Substitutions in a nanobody against a Lacibacter helix-turn-helix protein

The starting design is a 119-residue nanobody (VHH) that sits against helices and adjoining loops of its target, a Cro/C1-type helix-turn-helix DNA-binding protein from Lacibacter. All structures and binding effects here are computed rather than measured, and may be mistaken.

Target sequence: MKSKEEIIEIEIAEIDLYIINKARELRVARRMSQLKLSIALNLAEGAVSKIENPKQRAKYNIRHINLLAKALKCNPADLLPPKPLKNDVIRAKLKITRNPKDRKGEPNYVVISKVPVKNHD

Starting design: EVQLQESGGGLVQAGGSLRLSCAASGRTDRIAMMGWFRQAPGKEREFVAEIDWDDGDTYYADSVKGRFTISRDNAKNTVYLQMNSLKPEDTAVYYCAATRIGRSVREYWGQGTQVTVSS

Folding the sequences together gives this model.
């Protein structure tokens, strides 16, 4: 038995996906659990887990950017793209896998396609 | 730029101890994480231990927990790895590595120091 793969499609603002991914990268690099980061942000214990789960609708807000920078010991700008992103809202396909040798149980996800979503007022 | 210089490797009998040192120089005010990886001949490089530069939290690979201790001397910008109860399988080149604030990859690496544990 090896890694399980699942493909999902979500609709999300490209900037929200960017910030979620960047914060996760910095969290993992500092070996910080989702729980530890939730506590550091003074959020519910499952908050970071929900935000990082692409099946959930949770996302970071602007106030969280400052709190993340403090918790991850980085500059707020480190959490933002250096240039404007190409798209507003995207439909993204993500591949979700679990490494059977990684006993932490956190899945890995990779964006495999992004297409812009037409705006409507 | 950050430069990392390891020292303290050598030959030791099984059950013995060694202490590795890694001195950081250059732009050390931007270090986020610093620690040790190792690579035995014919094997992939593997994580050994890391310390958070700011709050001092420590992290260990399961294979070294209870035997190795990572520590930091803030005044000297130096990280130490105290290796006790050494086993032949600990034989490897030990590399010091560091990550910058705001970055996720281990960008800075030392030249490595050989640790050999004879049975």
């Amino acid at each position: 038995m090896k890694s399980k793969e699942e493909i999902i499609e979500i609709e999300i603002a490209e900037i929200d996906l960017y910030i979620i991914n960047k914060a996760r990268e910095l969290r993992v690099a500092r070996r910080m659990s989702q729980l530890k980061l939730s506590i550091a942000l003074n959020l519910a214990e499952g908050a970071v887990s929900k935000i990082e789960n692409p099946k959930q609708r949770a996302k970071y807000n602007i106030r969280h950017i400052n709190l993340l920078a403090k918790a991850l010991k980085c500059n707020p700008a480190d959490l933002l793209p250096p240039k404007p992103l190409k798209n507003d809202v995207i439909r993204a396909k993500l591949k979700i896998t679990r490494n059977p040798k990684d006993r932490k149980g956190e899945p890995n996800y990779v964006v495999i396609s992004k297409v812009p979503v037409k705006n409507h007022d | 730029e950050v430069q990392l210089q390891e020292s303290g490797g050598g030959l030791v009998q099984a059950g013995g101890s060694l202490r590795l040192s890694c001195a950081a120089s250059g732009r050390t005010d931007r270090i986020a994480m610093m620690g040790w990886f190792r690579q035995a001949p014919g094997k992939e490089r593997e994580f050994v231990a890391e310390i958070d530069w700011d709050d001092g939290d420590t992290y260990y690979a399961d294979s070294v927990k209870g035997r190795f201790t990572i520590s930091r001397d803030n005044a000297k910008n130096t990280v130490y790895l105290q290796m006790n109860s050494l086993k032949p399988e600990d034989t490897a080149v030990y590399y010091c590595a560091a990550t910058r604030i705001g970055r996720s990859v281990r960008e800075y690496w030392g030249q490595g120091t050989q640790v050999t544990v004879s049975s």

Numbering runs sequentially along each chain, not by an antibody scheme. The binder's acidic CDR2 loop forms salt bridges with a basic patch on the target: E50 with target R31, D52 with target R30 and K73, D54 and D55 with target K73, and D57 with target K36. Binder M33 (CDR1), F47 (framework) and Y59 (CDR2) gather around target R31, with M33 also meeting target R30. In CDR3, I101 rests on target C74, S104 lies against target E25, and R106 hydrogen-bonds to the backbone of target A29. This design is the first running best, and each variant is built on and compared with the running best of the moment.

Is the A32->T variant predicted to be affinity-enhancing, affinity-reducing or neutral? Result: affinity-reducing in the model. Binder A32, in CDR1, only grazes target R30, and with threonine there the binder cannot be placed reliably. A branched side chain may fit poorly in this part of the loop.

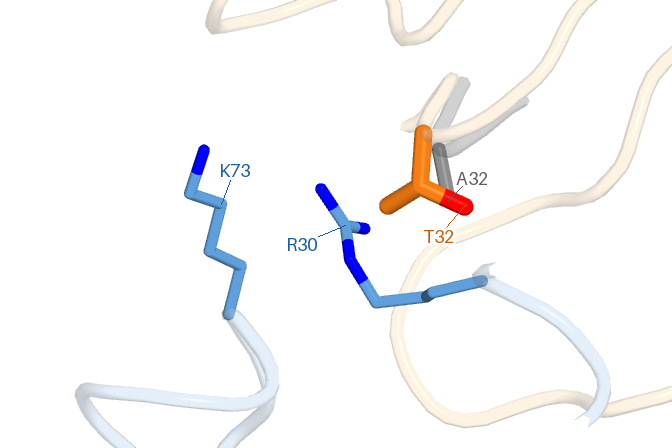
A32->T near target R30 and K73, with the old side chain gray, the new one orange and target residues blue. These views use one predicted model apiece and draw its polar contacts as dashes; the text counts only contacts that most of the models share.

Does D54->I leave binding intact? Result: yes, and predicted binding improves. In CDR2, isoleucine gives up the aspartate's salt bridge to target K73 but still lies against that lysine. Its hydrocarbon may suit the lysine's nonpolar stem in this pose. This variant becomes the running best.

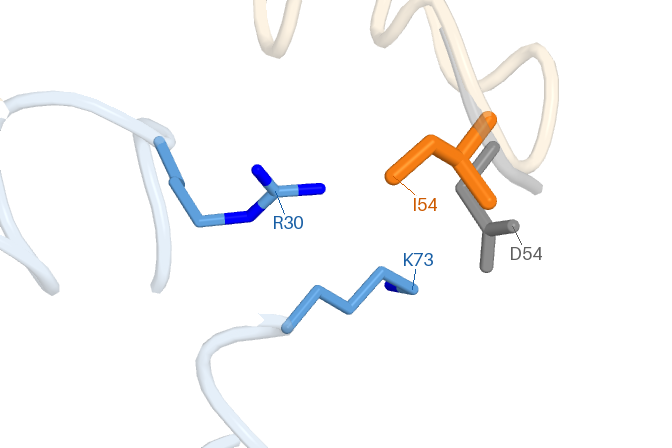
D54->I beside target R30 and K73.

Does I54->D + G102->A + S104->T make the association less stable? Result: yes, the modelled association is far less stable. Beforehand, binder I54 meets target K73, G102 in CDR3 brushes target L26, C74 and D78, and S104 meets target E25. Afterward no dependable pose emerges. Undoing the earlier gain may contribute, but the three effects cannot be separated.

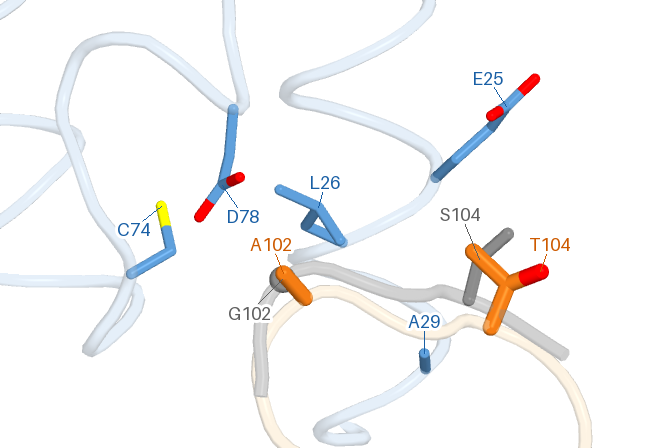
S104->T and G102->A with target E25, L26, A29, C74 and D78.

How does Y59->G affect recognition of the target? Result: predicted recognition suffers greatly. Glycine removes the ring that lies against target R31, and the binder's placement becomes uncertain. Aromatic rings pair well with arginine's flat charged group, so losing this one is a plausible cause.

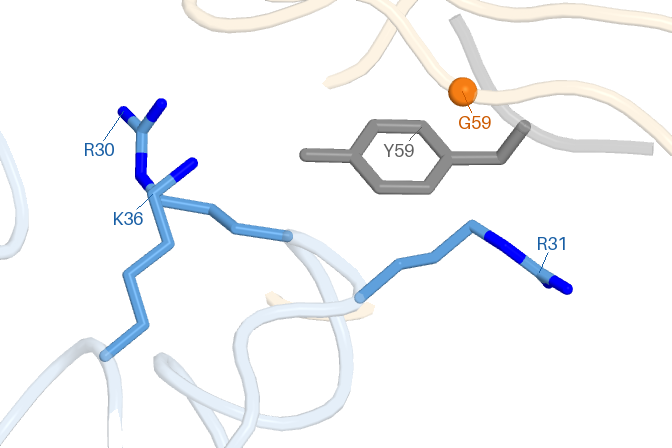
Y59->G with target R30, R31 and K36.

Does A32->G leave the target bound more firmly than the running best does? Result: no, far less firmly, by prediction. The binder loses the methyl group of a residue that just reaches target R30, and the model finds no convincing arrangement. So faint a contact does not explain so large a loss.

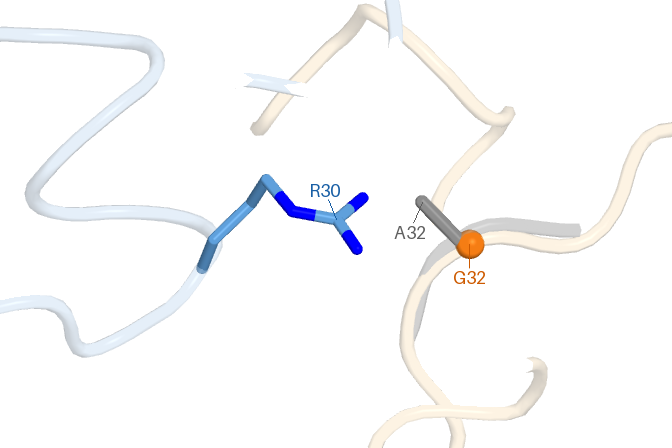
A32->G near target R30, with the variant laid onto the earlier design's pose.

Does Y59->A improve affinity for the target? Result: no, computed affinity drops sharply. The tyrosine's contact with target R31 again gives way to an unreliable pose. Alanine is less flexible than glycine yet also fares badly, which points toward the missing side chain more than a loosened backbone.

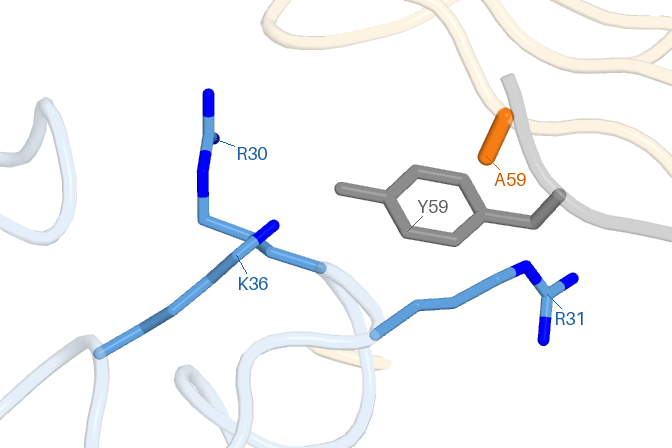
Y59->A with target R30, R31 and K36.

Is M33->Y + G102->N + S104->K expected to enhance affinity, reduce it or be neutral? Result: expected affinity is greatly reduced. Binder M33 originally lies across target R30 and R31, with G102 near target L26, C74 and D78 and S104 against target E25. All three positions grow, and no credible pose remains. Crowding is possible, though no single substitution can be blamed.

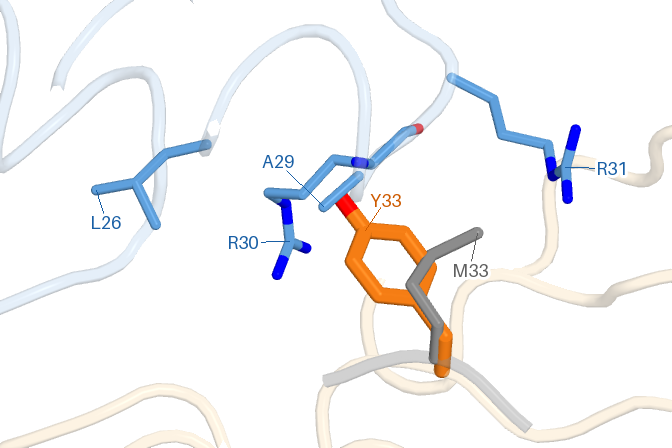
M33->Y, overlaid on the earlier pose, with target L26, A29, R30 and R31.

Does D57->W leave binding intact? Result: no, it severely impairs predicted binding. Binder D57 forms a salt bridge with target K36, whereas the tryptophan variant has no well-defined position on the target. Lost charge pairing, added bulk or both could be responsible.

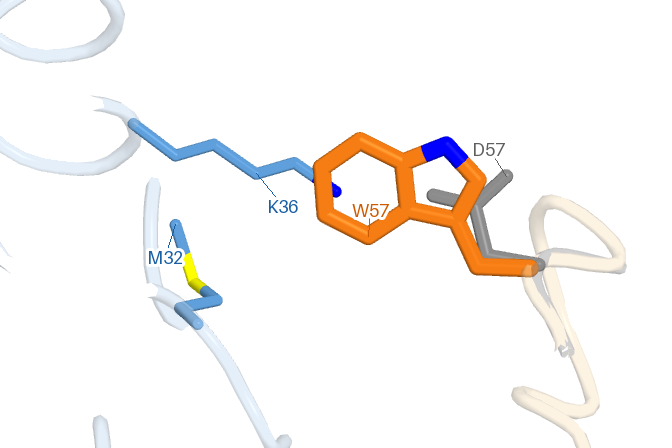
D57->W, overlaid on the earlier pose, with target M32 and K36.

Does R106->T make the association less stable? Result: yes, it is predicted to be less stable. Binder R106 touches target A29 and hydrogen-bonds to its backbone, despite lying near the like charge of target R31. The shorter threonine makes no lasting contact. In this pose, the arginine's interactions seem to outweigh the repulsion.

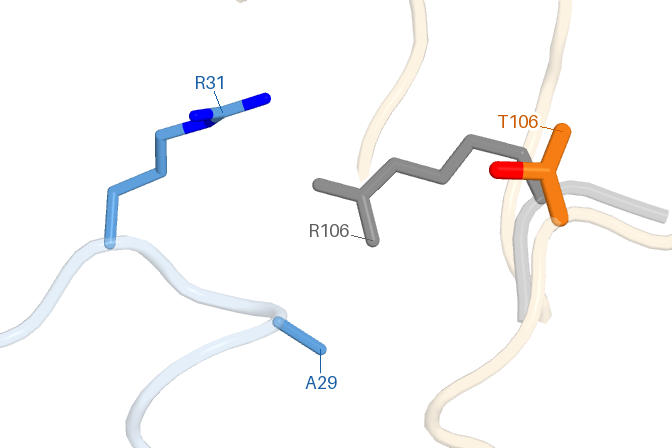
R106->T with target A29 and R31.

What does I54->E + S104->Y + R106->L do to recognition? Result: modelled recognition suffers badly. The old binder residues contact target K73, E25 and A29, respectively, and the new combination cannot be positioned with confidence. Leucine's side chain cannot replace the arginine's hydrogen bond, but that is only one possible cause.

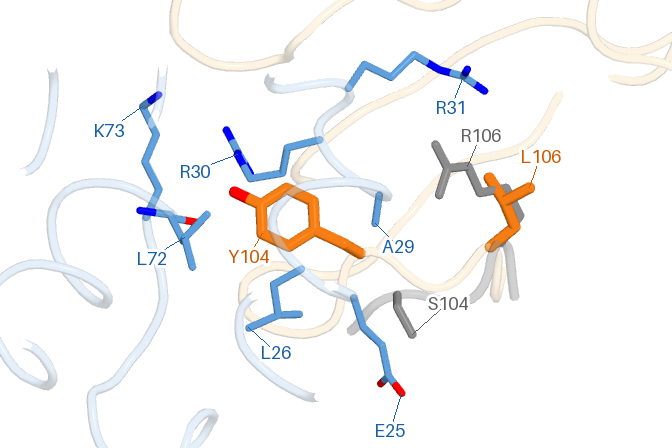
S104->Y and R106->L, overlaid on the earlier pose, with target residues including E25, A29 and R31.

Is the target held more firmly with Y59->S? Result: no, it is predicted to be held less firmly. Serine still touches target R31, and binder M33 gains contact with target A29. The small polar side chain apparently replaces only part of what the broad ring supplies.

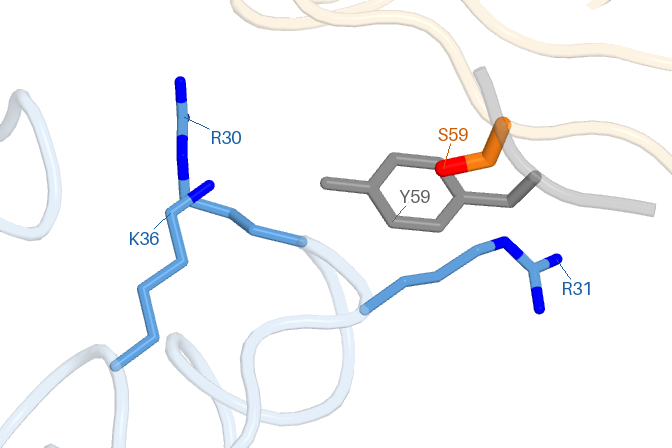
Y59->S with target R30, R31 and K36.

Does I54->E + Y59->R + R106->F improve affinity? Result: no, predicted affinity falls steeply. These binder positions previously meet target K73, R31 and A29, and the variant yields no trustworthy pose. An arginine facing target R31 could be repelled, although this variant does not isolate that effect.

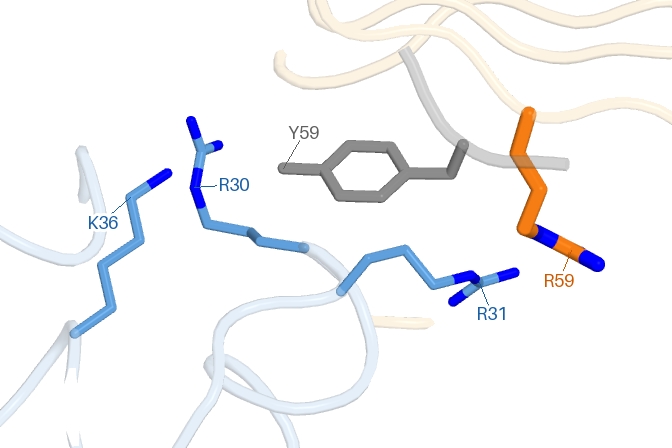
Y59->R with target R30, R31 and K36.

Does Y59->F + S104->N + R106->Y classify as affinity-enhancing, affinity-reducing or neutral? Result: strongly affinity-reducing, as computed. Contacts with target R31, E25 and A29 give way to an unresolved placement. Keeping a ring at binder position 59 is not enough alongside these CDR3 changes, and the effect of phenylalanine alone remains unknown.

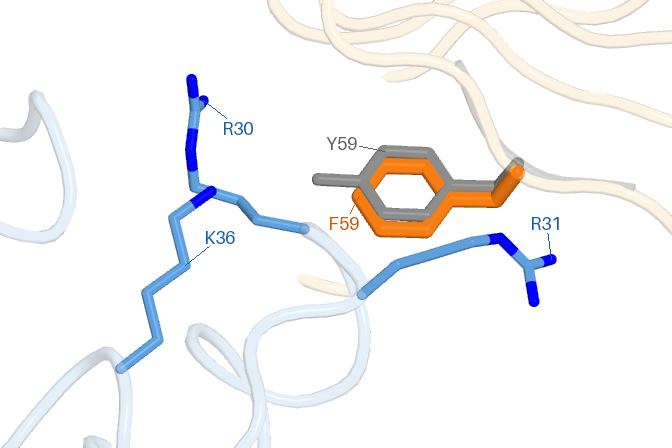
Y59->F, overlaid on the earlier pose, with target R30, R31 and K36.

Does binding stay intact with Y59->D? Result: no, predicted binding is impaired. Aspartate keeps contact with target R31 without forming a salt bridge to it. Binder D52 gains packing and a salt bridge with target K73, and the backbone of binder G102 hydrogen-bonds to target K22. These additions apparently fail to make up for the ring.

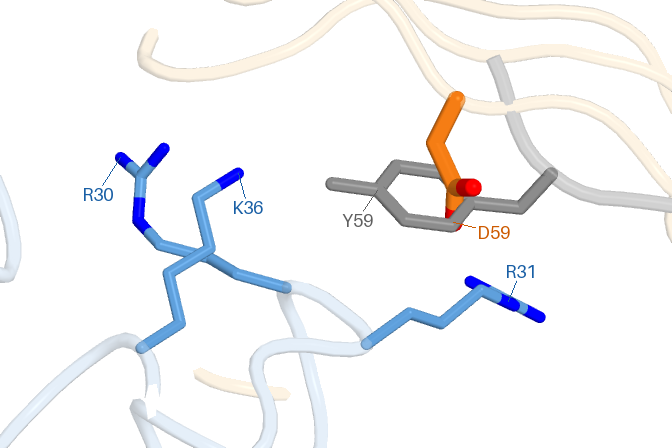
Y59->D with target R30, R31 and K36.

Does D52->Y + I54->F + Y59->F destabilise the association? Result: yes, computed stability is much lower. In the running best, binder D52 forms a salt bridge with target R30, while I54 and Y59 lie against target K73 and R31. The variant's pose is uncertain. Losing an acid while adding bulky rings may suit this basic patch poorly.

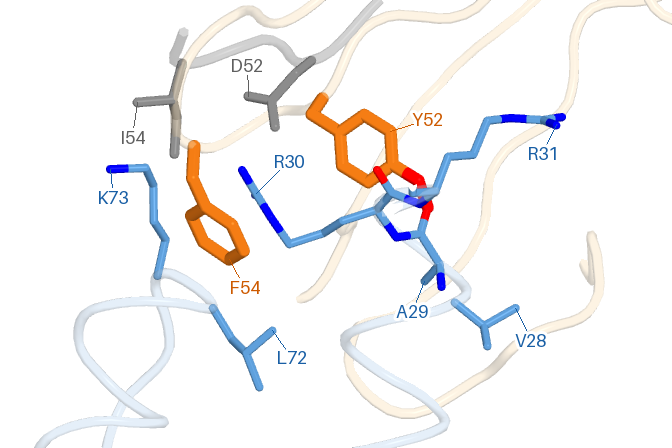
D52->Y and I54->F with target residues including R30, R31 and K73.

How does I54->D + G102->A + R106->K affect recognition? Result: predicted recognition improves, and this variant becomes the running best. The pose shifts. Binder D54 keeps the contact with target K73 and adds a salt bridge to target R30. A102 brushes target L26 and D78 but no longer C74, and K106 has no persistent contact, giving up both the bond to target A29 and the closeness to target R31.

Elsewhere, salt bridges form from binder R30 to target D78 and from binder E44 to target K101. Binder I101 moves from target C74 to L26, and S104 leaves target E25. The same changes at 54 and 102 fare very badly when paired with S104->T instead, so the gain probably depends on the combination and its new pose.

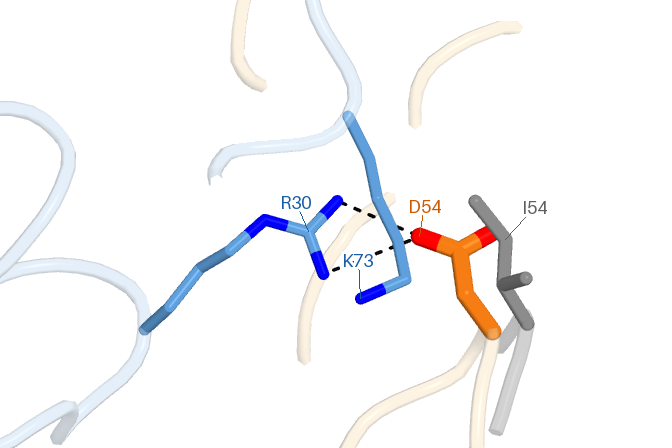
I54->D with target R30 and K73.

Does S104->T leave the target bound more firmly than the running best does? Result: no, about as firmly in the model. Neither serine nor threonine keeps a contact with the target in the shifted pose, which may explain the indifference. The substitution is not carried forward.

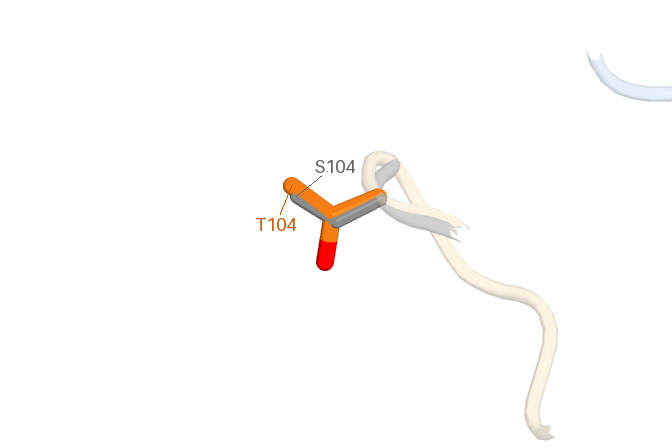
S104->T, with no target residue close enough to be drawn.

Does D29->S + A32->G + S104->T improve affinity? Result: yes, predicted affinity improves, making this the running best. Binder positions 29 (CDR1) and 104 have no regular target contact before or after, and position 32 still only grazes target R30. Binder R103 gains packing against target D78, while I101 leaves target L26. The benefit may come indirectly through loop shape, and no single substitution can claim it. A32->G, very damaging alone in an earlier background, is accommodated here.

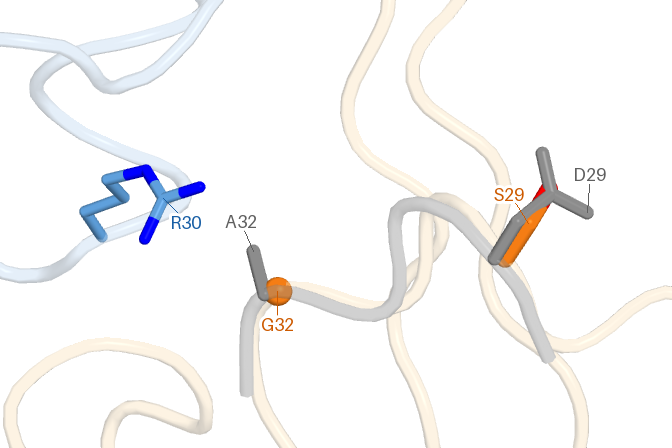
A32->G and D29->S with target R30.

Is G32->A + D54->I + A102->G affinity-enhancing, affinity-reducing or neutral? Result: affinity-reducing by prediction, so the running best stands. Binder position 32 still skims target R30, I54 keeps contact with target K73 but loses the salt bridge to target R30, and G102 brushes only target D78. Binder I101 trades target A29 for L26, and R103 loses hydrogen bonds to target A77 and D78. The lost polar interactions plausibly explain why a set containing the once helpful D54->I now falls short.

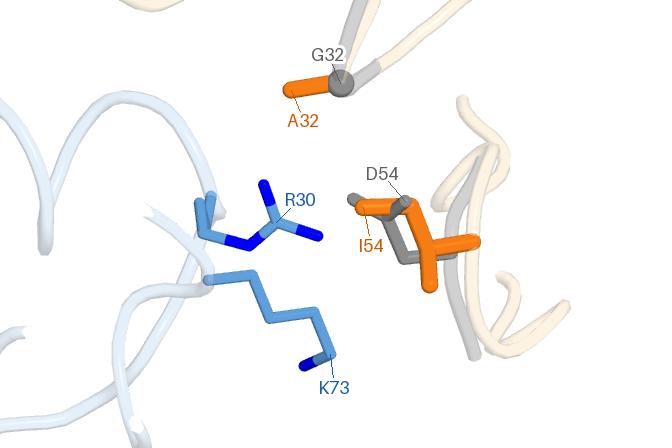
D54->I and G32->A with target R30 and K73.

The overall best design carries D29->S + A32->G + G102->A + S104->T + R106->K relative to the start, with position 54 back at aspartate. It is predicted to bind far better than the starting design, and its modelled interface is moderately confident.

Final design: EVQLQESGGGLVQAGGSLRLSCAASGRTSRIGMMGWFRQAPGKEREFVAEIDWDDGDTYYADSVKGRFTISRDNAKNTVYLQMNSLKPEDTAVYYCAATRIARTVKEYWGQGTQVTVSS

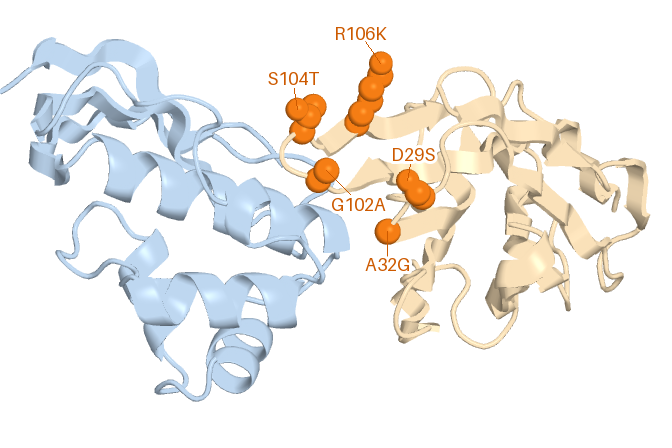
The whole final complex, with the target pale blue, the binder pale orange and side chains that differ from the start as orange spheres.

The predictions favor a binder that meets this target's basic patch with acids: E50 for target R31, D52 and D54 for target R30, D55 for target K73, and D57 for target K36. Isoleucine at 54 helps in the early pose, but the best design has aspartate, which reaches target R30 after the shift. Around target R31, that design keeps the broad surfaces of binder M33, F47 and Y59. Tyrosine at 59 has the firmest support, since glycine, alanine, serine and aspartate each do worse.

Beside that patch, the favored design sets nonpolar I101 against target A29 and R30, and V105 against target E25 and A29. Binder R30 pairs with target D78. Binder R103 lies against target D78 and P82, hydrogen-bonds through its backbone to target K22 and D78, and bonds to the backbone of target A77 and L80. These roles are read from the model, as none of the four positions is varied. The retained substitutions themselves touch the target little or not at all, and may help by positioning their neighbours.

The predictions argue against shrinking binder Y59, replacing CDR2 acids with bulky aromatics, or introducing several large side chains at once. They also favor judging positions 32, 54 and 106 afresh whenever the pose or the surrounding loops change.